# Nanobody variants against a Planctomycetota chromo domain-containing protein

Target, a chromo domain-containing protein from Planctomycetota (possibly one domain of it): MPAKRTKLASGARVRIKPGTKIPEVPDVCADDWTGVVVEAKGRAANLQYIIEWDDETEARMPQEFIQECEQAGLFYKMACLPHTEVEAIS

Starting nanobody binder, numbered sequentially like the target: EVQLVESGGGLVQPGRSLTLSCAASGFTIKNQPMGWYRQAPGKQRELVAAIAPYPTKYADSVKGRFTISRDNAKNSIYLQMNSLRPEDTALYYCAALAFVQSTLEYWGQGTQVTVSS

The predicted pose of the binder on its target:
């Protein structure tokens, strides 16, 4: 039987797994971006995390990503991502 | 029904202070990125300050003078504006900001700030 996946709590430190794409900005890879879980949404296979990126990640974000977010009316310091793309770090 | 209602604008002399308030209803601002924007006549709308759970960005022209804050219990955000200058004259808007894979976006009607001798 598959192990029951543990939902991450608000405040959990996280890193984005390799291969993660940002649909709104598909040329940007979010591999190894780090931040904190703000909120969990959904359940089971549909579980998603709202993540606020940390200052280190913001500092190394491509300017292209920031510009494309701003042009699309998106706040670039947060994202909602499927749980399968996110892993906890200590 | 979602509403963002700004208040606290007015006419003030240069060097004085104002506090803008934005009360949200119809949704909870906790964990929602929020911001203050402004638009002067004949100019493009610009981001003044943004707050996720914590303040995260200020326009260069307001750094050190303006402070964004949030009170989740009152479902409100604030903009403390100190050392006001004539170039801060604008219509100030409160907004709930969309982000990657989240399309929640709402805007208030705005509150006028006029800084004049």

Every structure here, and every gain, loss or tie in binding, was computed rather than measured.

## 1. p.Phe99Asn

The p.Phe99Asn variant, altered in CDR3, was predicted to bind far worse than the starting design, our first baseline. The binder's Phe99 had lain against target Ile50, Phe75, Met78, Ala79 and Cys80, and with asparagine no reliable complex emerged. A small polar amide was presumably a poor replacement for a ring on so hydrophobic a patch.

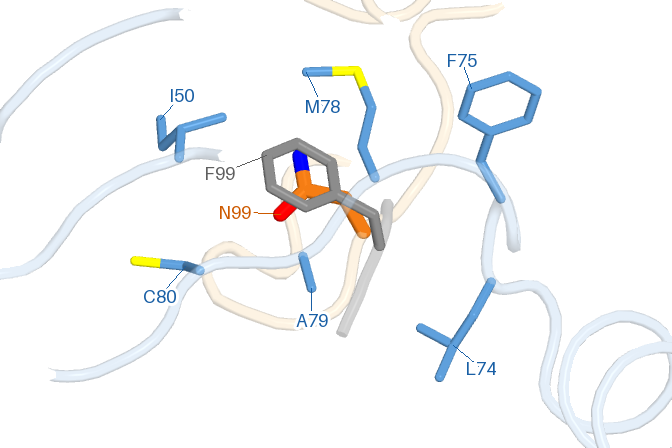
Binder p.Phe99Asn overlaid on the earlier pose, with the old side chain gray, the new one orange and target residues, including Ile50, Phe75 and Met78, blue. Only one of the repeated predictions is pictured each time, with dashes for its possible hydrogen bonds; the description keeps to bonds found in a majority of the models.

## 2. p.Asn31Trp and p.Lys57Leu

For p.Asn31Trp in CDR1 with p.Lys57Leu in CDR2, binding was expected to hold, and the baseline stayed. Tryptophan kept the contact with target Val38 and added packing and a hydrogen bond to Glu39. Leucine gave up the lysine's salt bridge to target Glu70 and only grazed the surface. Gain and loss may have cancelled.

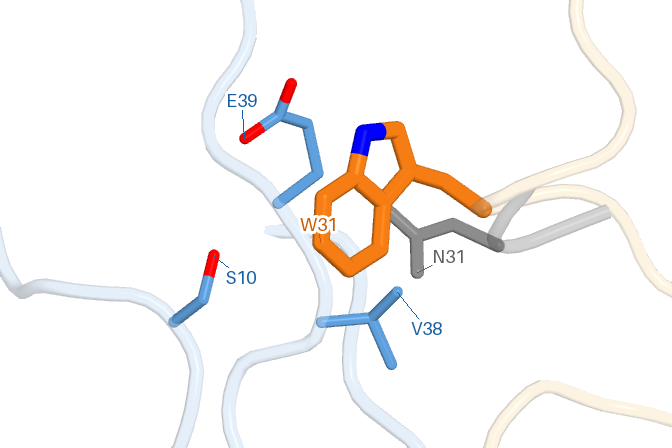
Binder p.Asn31Trp beside target Ser10, Val38 and Glu39.

## 3. p.Phe99Thr and p.Val100Ile

Together, p.Phe99Thr and p.Val100Ile left the binder's modelled grip far looser than the baseline's. The binder's Val100 had touched target Ile22 and Ala79 and paired its backbone with Cys80, but this variant could not be placed with confidence. Losing the neighbouring ring seems the likelier cause, given variant 1, although isoleucine was never tested alone.

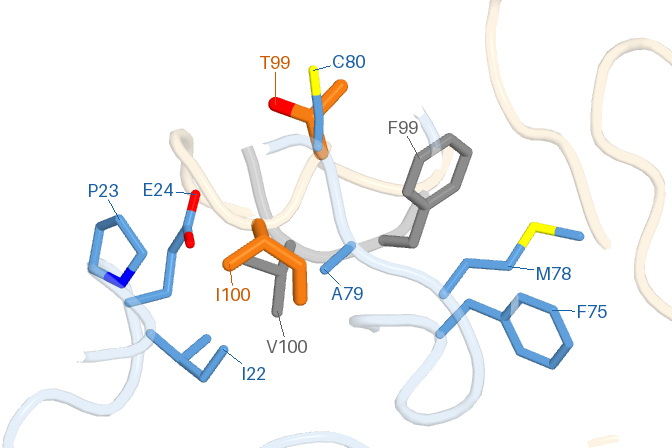
Binder p.Phe99Thr and p.Val100Ile with target Ile22, Phe75, Met78 and Cys80.

## 4. p.Ala50Val

A CDR2 substitution, p.Ala50Val, strengthened predicted binding and was carried into a new baseline. Alanine had scarcely reached target Phe75, whereas valine rested against it. The extra methyl groups probably filled a gap beside this loop residue, which the binder's Pro33, Leu97 and Phe99 already touched.

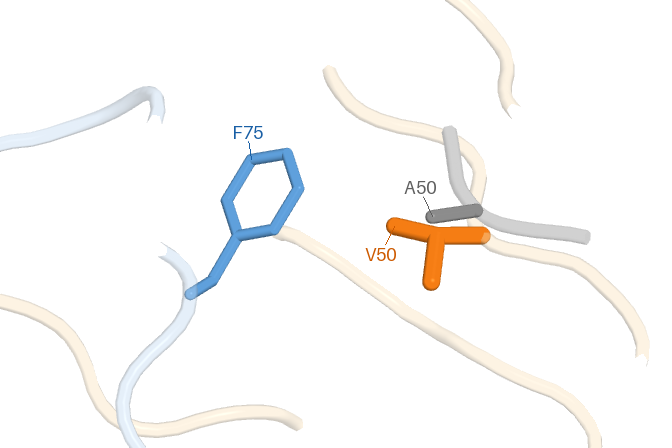
Binder p.Ala50Val next to target Phe75.

## 5. p.Phe99Met

After p.Phe99Met, the computed interface was far less stable than the new baseline's. The ring's contacts with target Ile50, Phe75, Met78 and Ala79 gave way to an uncertain placement. Methionine is hydrophobic too, so this site appeared to need the flat, rigid shape of phenylalanine as well.

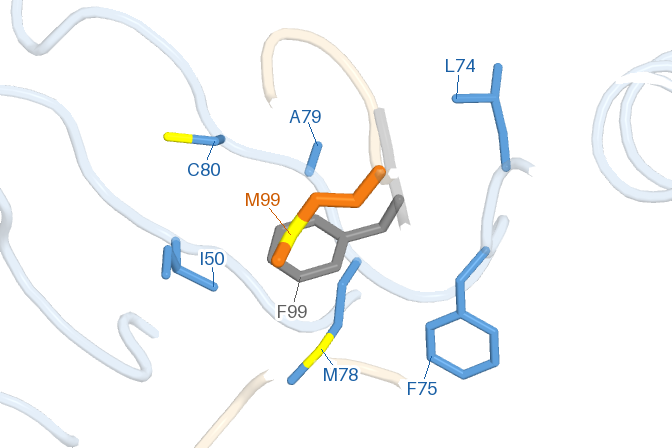
Binder p.Phe99Met among target Ile50, Phe75, Met78 and Ala79.

## 6. p.Ala98Val

The p.Ala98Val variant was predicted to bind much worse. The binder's Ala98, in CDR3, had made a main-chain hydrogen bond with target Phe75, and no dependable pose was found with valine. Branching so close to the backbone may have crowded that pairing.

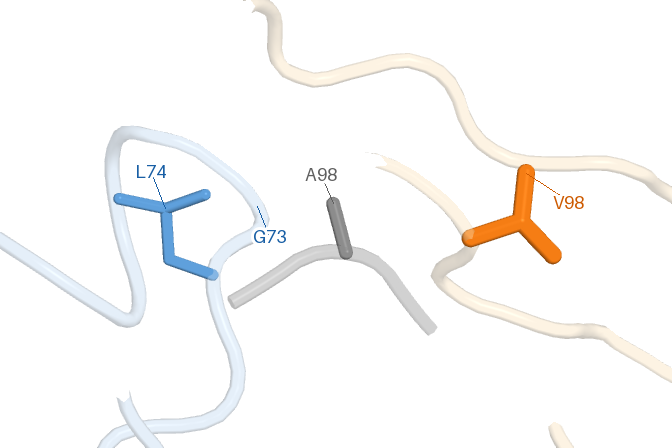
Binder p.Ala98Val overlaid on the earlier pose, near target Gly73 and Leu74.

## 7. p.Gln101Leu

For p.Gln101Leu, binding was expected to fall steeply. This CDR3 glutamine had lain along target Pro23, Glu24 and Cys80 and hydrogen-bonded to Glu24 through both backbone and side chain. Leucine has no amide to offer that carboxylate, which may be why the binder no longer settled into a clear position.

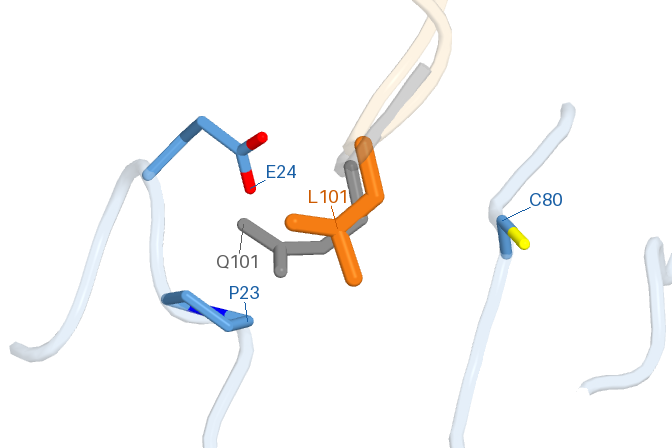
Binder p.Gln101Leu with target Pro23, Glu24 and Cys80.

## 8. p.Pro33Arg and p.Pro53Val

Combining p.Pro33Arg in CDR1 with p.Pro53Val in CDR2 left the predicted hold far looser, with no trustworthy pose. The binder's Pro33 had covered target Phe75 and Met78, and its Pro53 had met target Val38 and Met78. A long charged side chain on this nonpolar surface, or the loss of proline rigidity in either loop, could have been responsible.

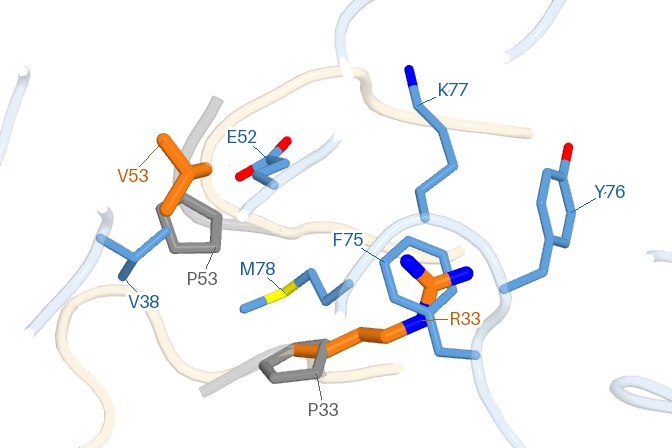
Binder p.Pro33Arg and p.Pro53Val overlaid on the earlier pose, with target Val38, Phe75 and Met78.

## 9. p.Asn31Phe

In CDR1, p.Asn31Phe weakened modelled binding. The ring touched target Val38 and Glu39 but could not keep the asparagine's hydrogen bond to Glu39. Elsewhere, binder Pro53 lost contact with target Val38, and binder Val100 with target Glu24. Bulk without a polar group seemed ill suited to a spot beside a carboxylate.

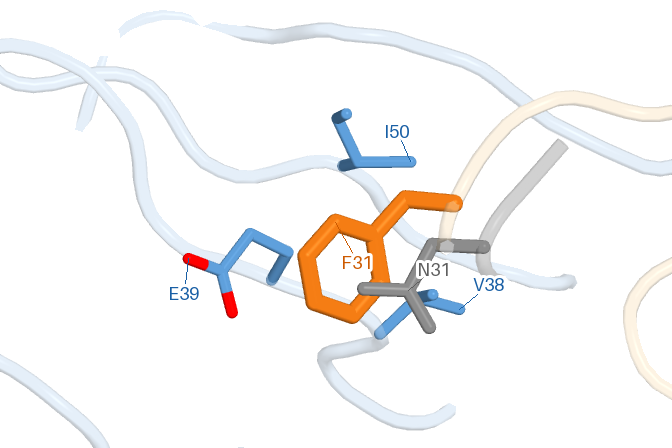
Binder p.Asn31Phe near target Val38, Glu39 and Ile50.

## 10. p.Pro55Asn and p.Val100Phe

With p.Pro55Asn and p.Val100Phe, the interface was predicted to be far more stable, and both joined Val50 in the baseline. Valine had reached target Ile22, Glu24 and Ala79. Phenylalanine kept these, extended to target Val25, Trp33, Phe65, Leu74 and Tyr76, and added backbone pairing with Met78 to that with Cys80.

In CDR2, asparagine traded the proline's packing against target Glu52 for a backbone hydrogen bond to it. The binder's framework residues Tyr37 and Leu47 also engaged target Glu70, and its Tyr54 bonded to the backbone of target Gly11. Filling an aromatic-rich pocket is an attractive explanation, but neither substitution was tested alone.

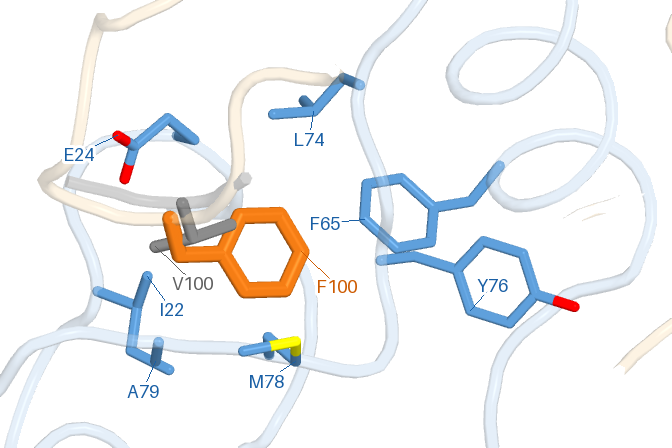
Binder p.Val100Phe among target Ile22, Phe65, Leu74 and Tyr76.

## 11. p.Asn31Tyr and p.Pro33Gly

The variant carrying p.Asn31Tyr and p.Pro33Gly was computed to bind far worse. Tyrosine preserved the contact with target Val38 and the hydrogen bond to Glu39, but glycine hardly reached target Phe75 and Met78, and binder Tyr37 lost its bond to target Glu70. Removing the proline ring looks the more damaging change, though the pairing leaves that unproven.

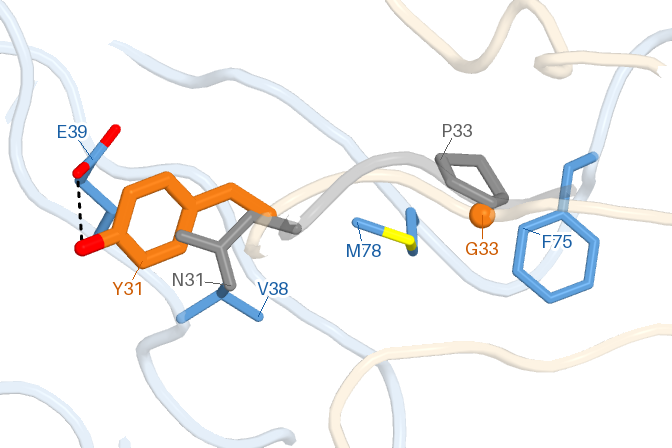
Binder p.Asn31Tyr and p.Pro33Gly with target Val38, Glu39, Phe75 and Met78.

## 12. p.Asn31Asp and p.Tyr54Asn

For p.Asn31Asp with p.Tyr54Asn, expected binding held about level, and neither was kept. Aspartate replaced the hydrogen bond to target Glu39 with a nearby like charge. In CDR2, asparagine gave up the tyrosine's contacts with target Gly11, Val36, Val37 and Val38, while adding a side-chain hydrogen bond to Glu52. The contacts do not explain why this cost so little.

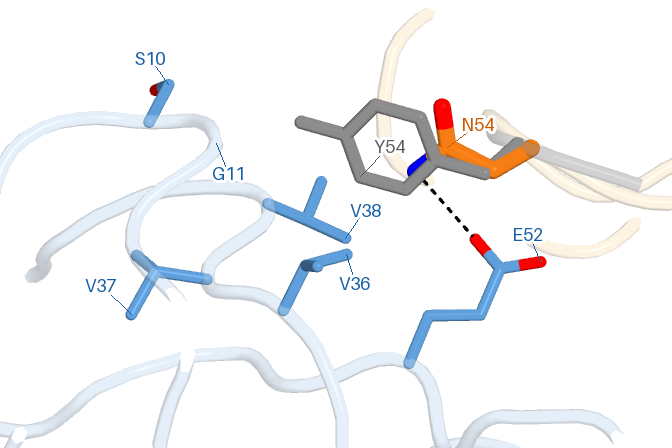
Binder p.Tyr54Asn near target Gly11, Val36, Val38 and Glu52.

## 13. p.Phe99Arg

Introducing p.Phe99Arg left the modelled grip much looser. Arginine formed a salt bridge with target Glu39 and still touched Met78, but abandoned Ile50, Phe75 and Ala79. Binder Asn31 lost its bond to target Glu39, and the framework let go of target Glu70. The ion pair apparently could not repay the lost hydrophobic packing.

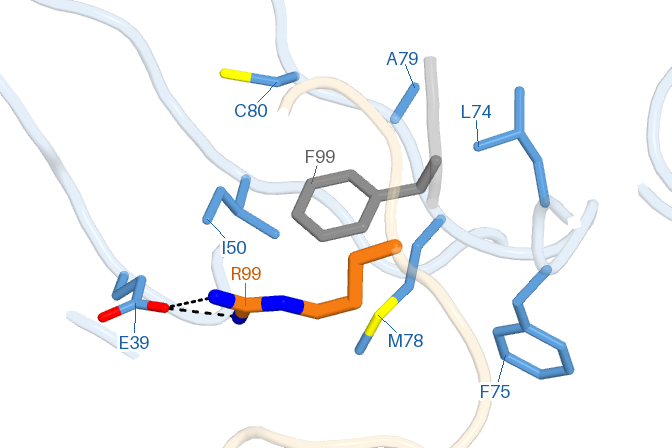
Binder p.Phe99Arg with target Glu39, Ile50, Phe75 and Met78.

## 14. p.Ala98Arg

A CDR3 substitution, p.Ala98Arg, strengthened predicted binding and entered the baseline. Arginine retained the main-chain hydrogen bonds with target Gly73 and Phe75, lay against Leu74 and bonded to the backbone of Ala72. Unlike valine, it is unbranched near the backbone, which probably let it reach along the target loop without disturbing the pairing.

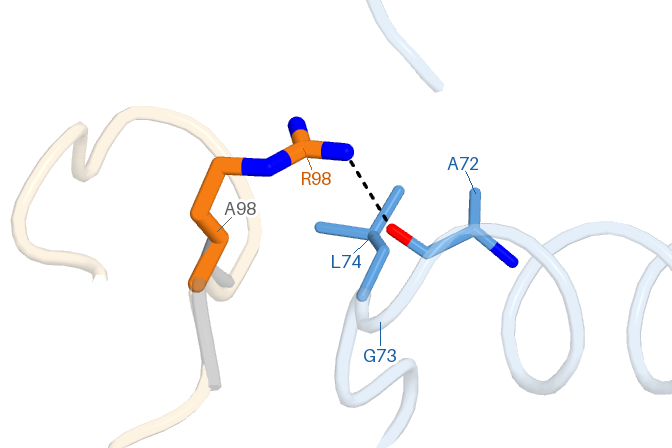
Binder p.Ala98Arg alongside target Ala72, Gly73 and Leu74.

## 15. p.Asn55Asp and p.Phe100Leu

After p.Asn55Asp and p.Phe100Leu, the computed interface was about as stable as before, so the baseline stood. Leucine kept the backbone pairing and still met target Ile22, Glu24, Trp33, Leu74 and Ala79, though not Val25, Phe65, Cys69 or Tyr76. Aspartate gained a salt bridge to target Lys77 but sat near the target's acidic Glu52, Asp55 and Glu58. Leucine may have filled enough of the pocket, or the two changes may have offset each other.

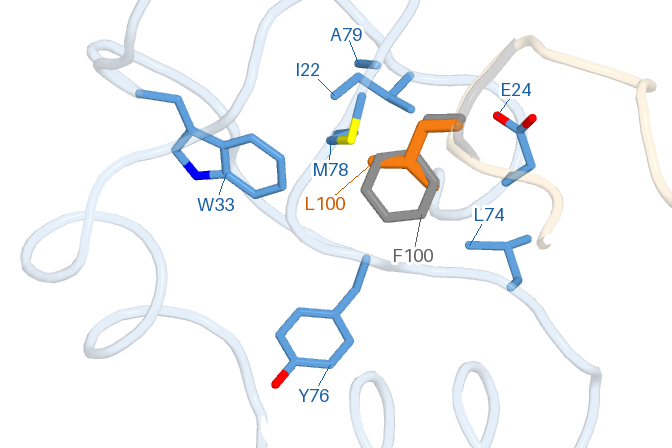
Binder p.Phe100Leu among target Ile22, Trp33, Leu74 and Ala79.

## 16. p.Tyr54Gln

The p.Tyr54Gln variant was predicted to bind about equally and was not adopted. Glutamine stayed against target Val36 and Glu52 but lost Val38 and the bonds to the Gly11 and Val37 backbones, while binder Asn55 picked up target Lys77. As in variant 12, the tyrosine's extra contacts seemed dispensable.

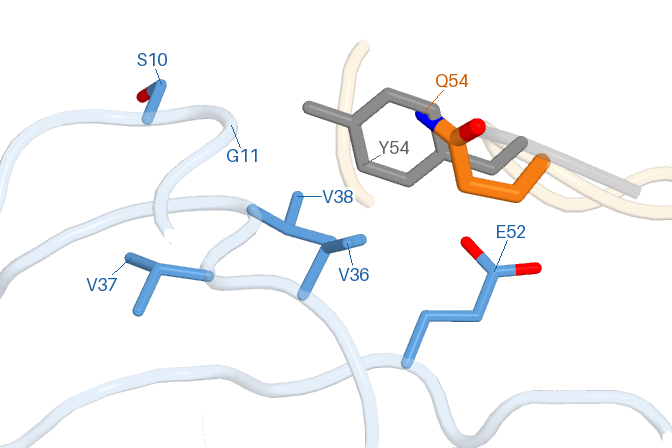
Binder p.Tyr54Gln near target Gly11, Val36, Val37 and Glu52.

## 17. p.Phe100Arg

For p.Phe100Arg, binding was expected to drop sharply. Arginine lay against target Ile22, Pro23, Ala79 and Leu81, losing the pocket's aromatic residues and the backbone pairing with Met78. The framework contacts with target Glu70 went too. The pocket presumably could not accommodate a buried charge.

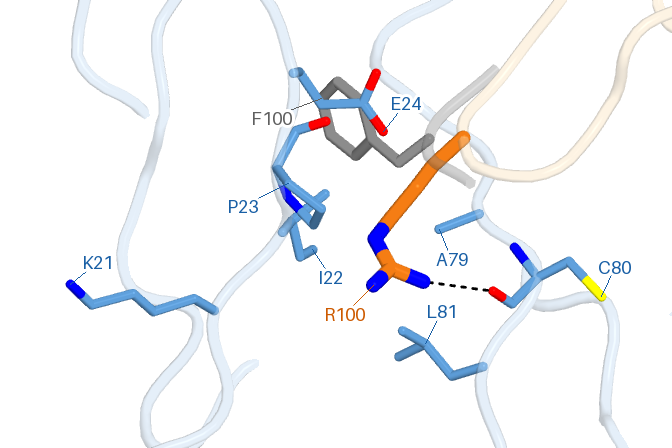
Binder p.Phe100Arg with target Ile22, Pro23, Ala79 and Leu81.

## What the predictions favor

The best design was variant 14, carrying p.Ala50Val, p.Pro55Asn, p.Ala98Arg and p.Val100Phe, and it was predicted to bind far better than the start.

Its sequence: EVQLVESGGGLVQPGRSLTLSCAASGFTIKNQPMGWYRQAPGKQRELVAVIAPYNTKYADSVKGRFTISRDNAKNSIYLQMNSLRPEDTALYYCAALRFFQSTLEYWGQGTQVTVSS

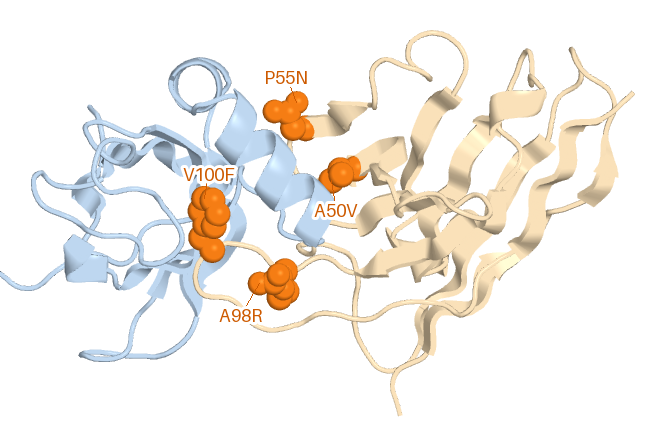
The final complex, with the target pale blue, the binder pale orange and side chains differing from the start as orange spheres.

The predictions favored a CDR3 that pairs its backbone with target Gly73, Phe75, Met78 and Cys80 while burying hydrophobic side chains. Binder position 99 wanted phenylalanine, since every replacement fared far worse. Position 100 suited a large nonpolar residue, phenylalanine or perhaps leucine, in the pocket lined by target Ile22, Trp33 and Leu74. On either side, the binder did best with Arg98 along the target loop and Gln101 bonded to target Glu24.

Around target Phe75, the models preferred valine to alanine at binder position 50 and probably relied on the binder's Pro33. Binder positions 54, 55 and 57 looked more forgiving, though mostly in paired substitutions, and position 31 seemed to prefer a side chain with a polar group. The binder changes to avoid were arginine at 99 or 100, valine at 98, leucine at 101, phenylalanine at 31 and, less certainly, loss of the prolines at 33 and 53.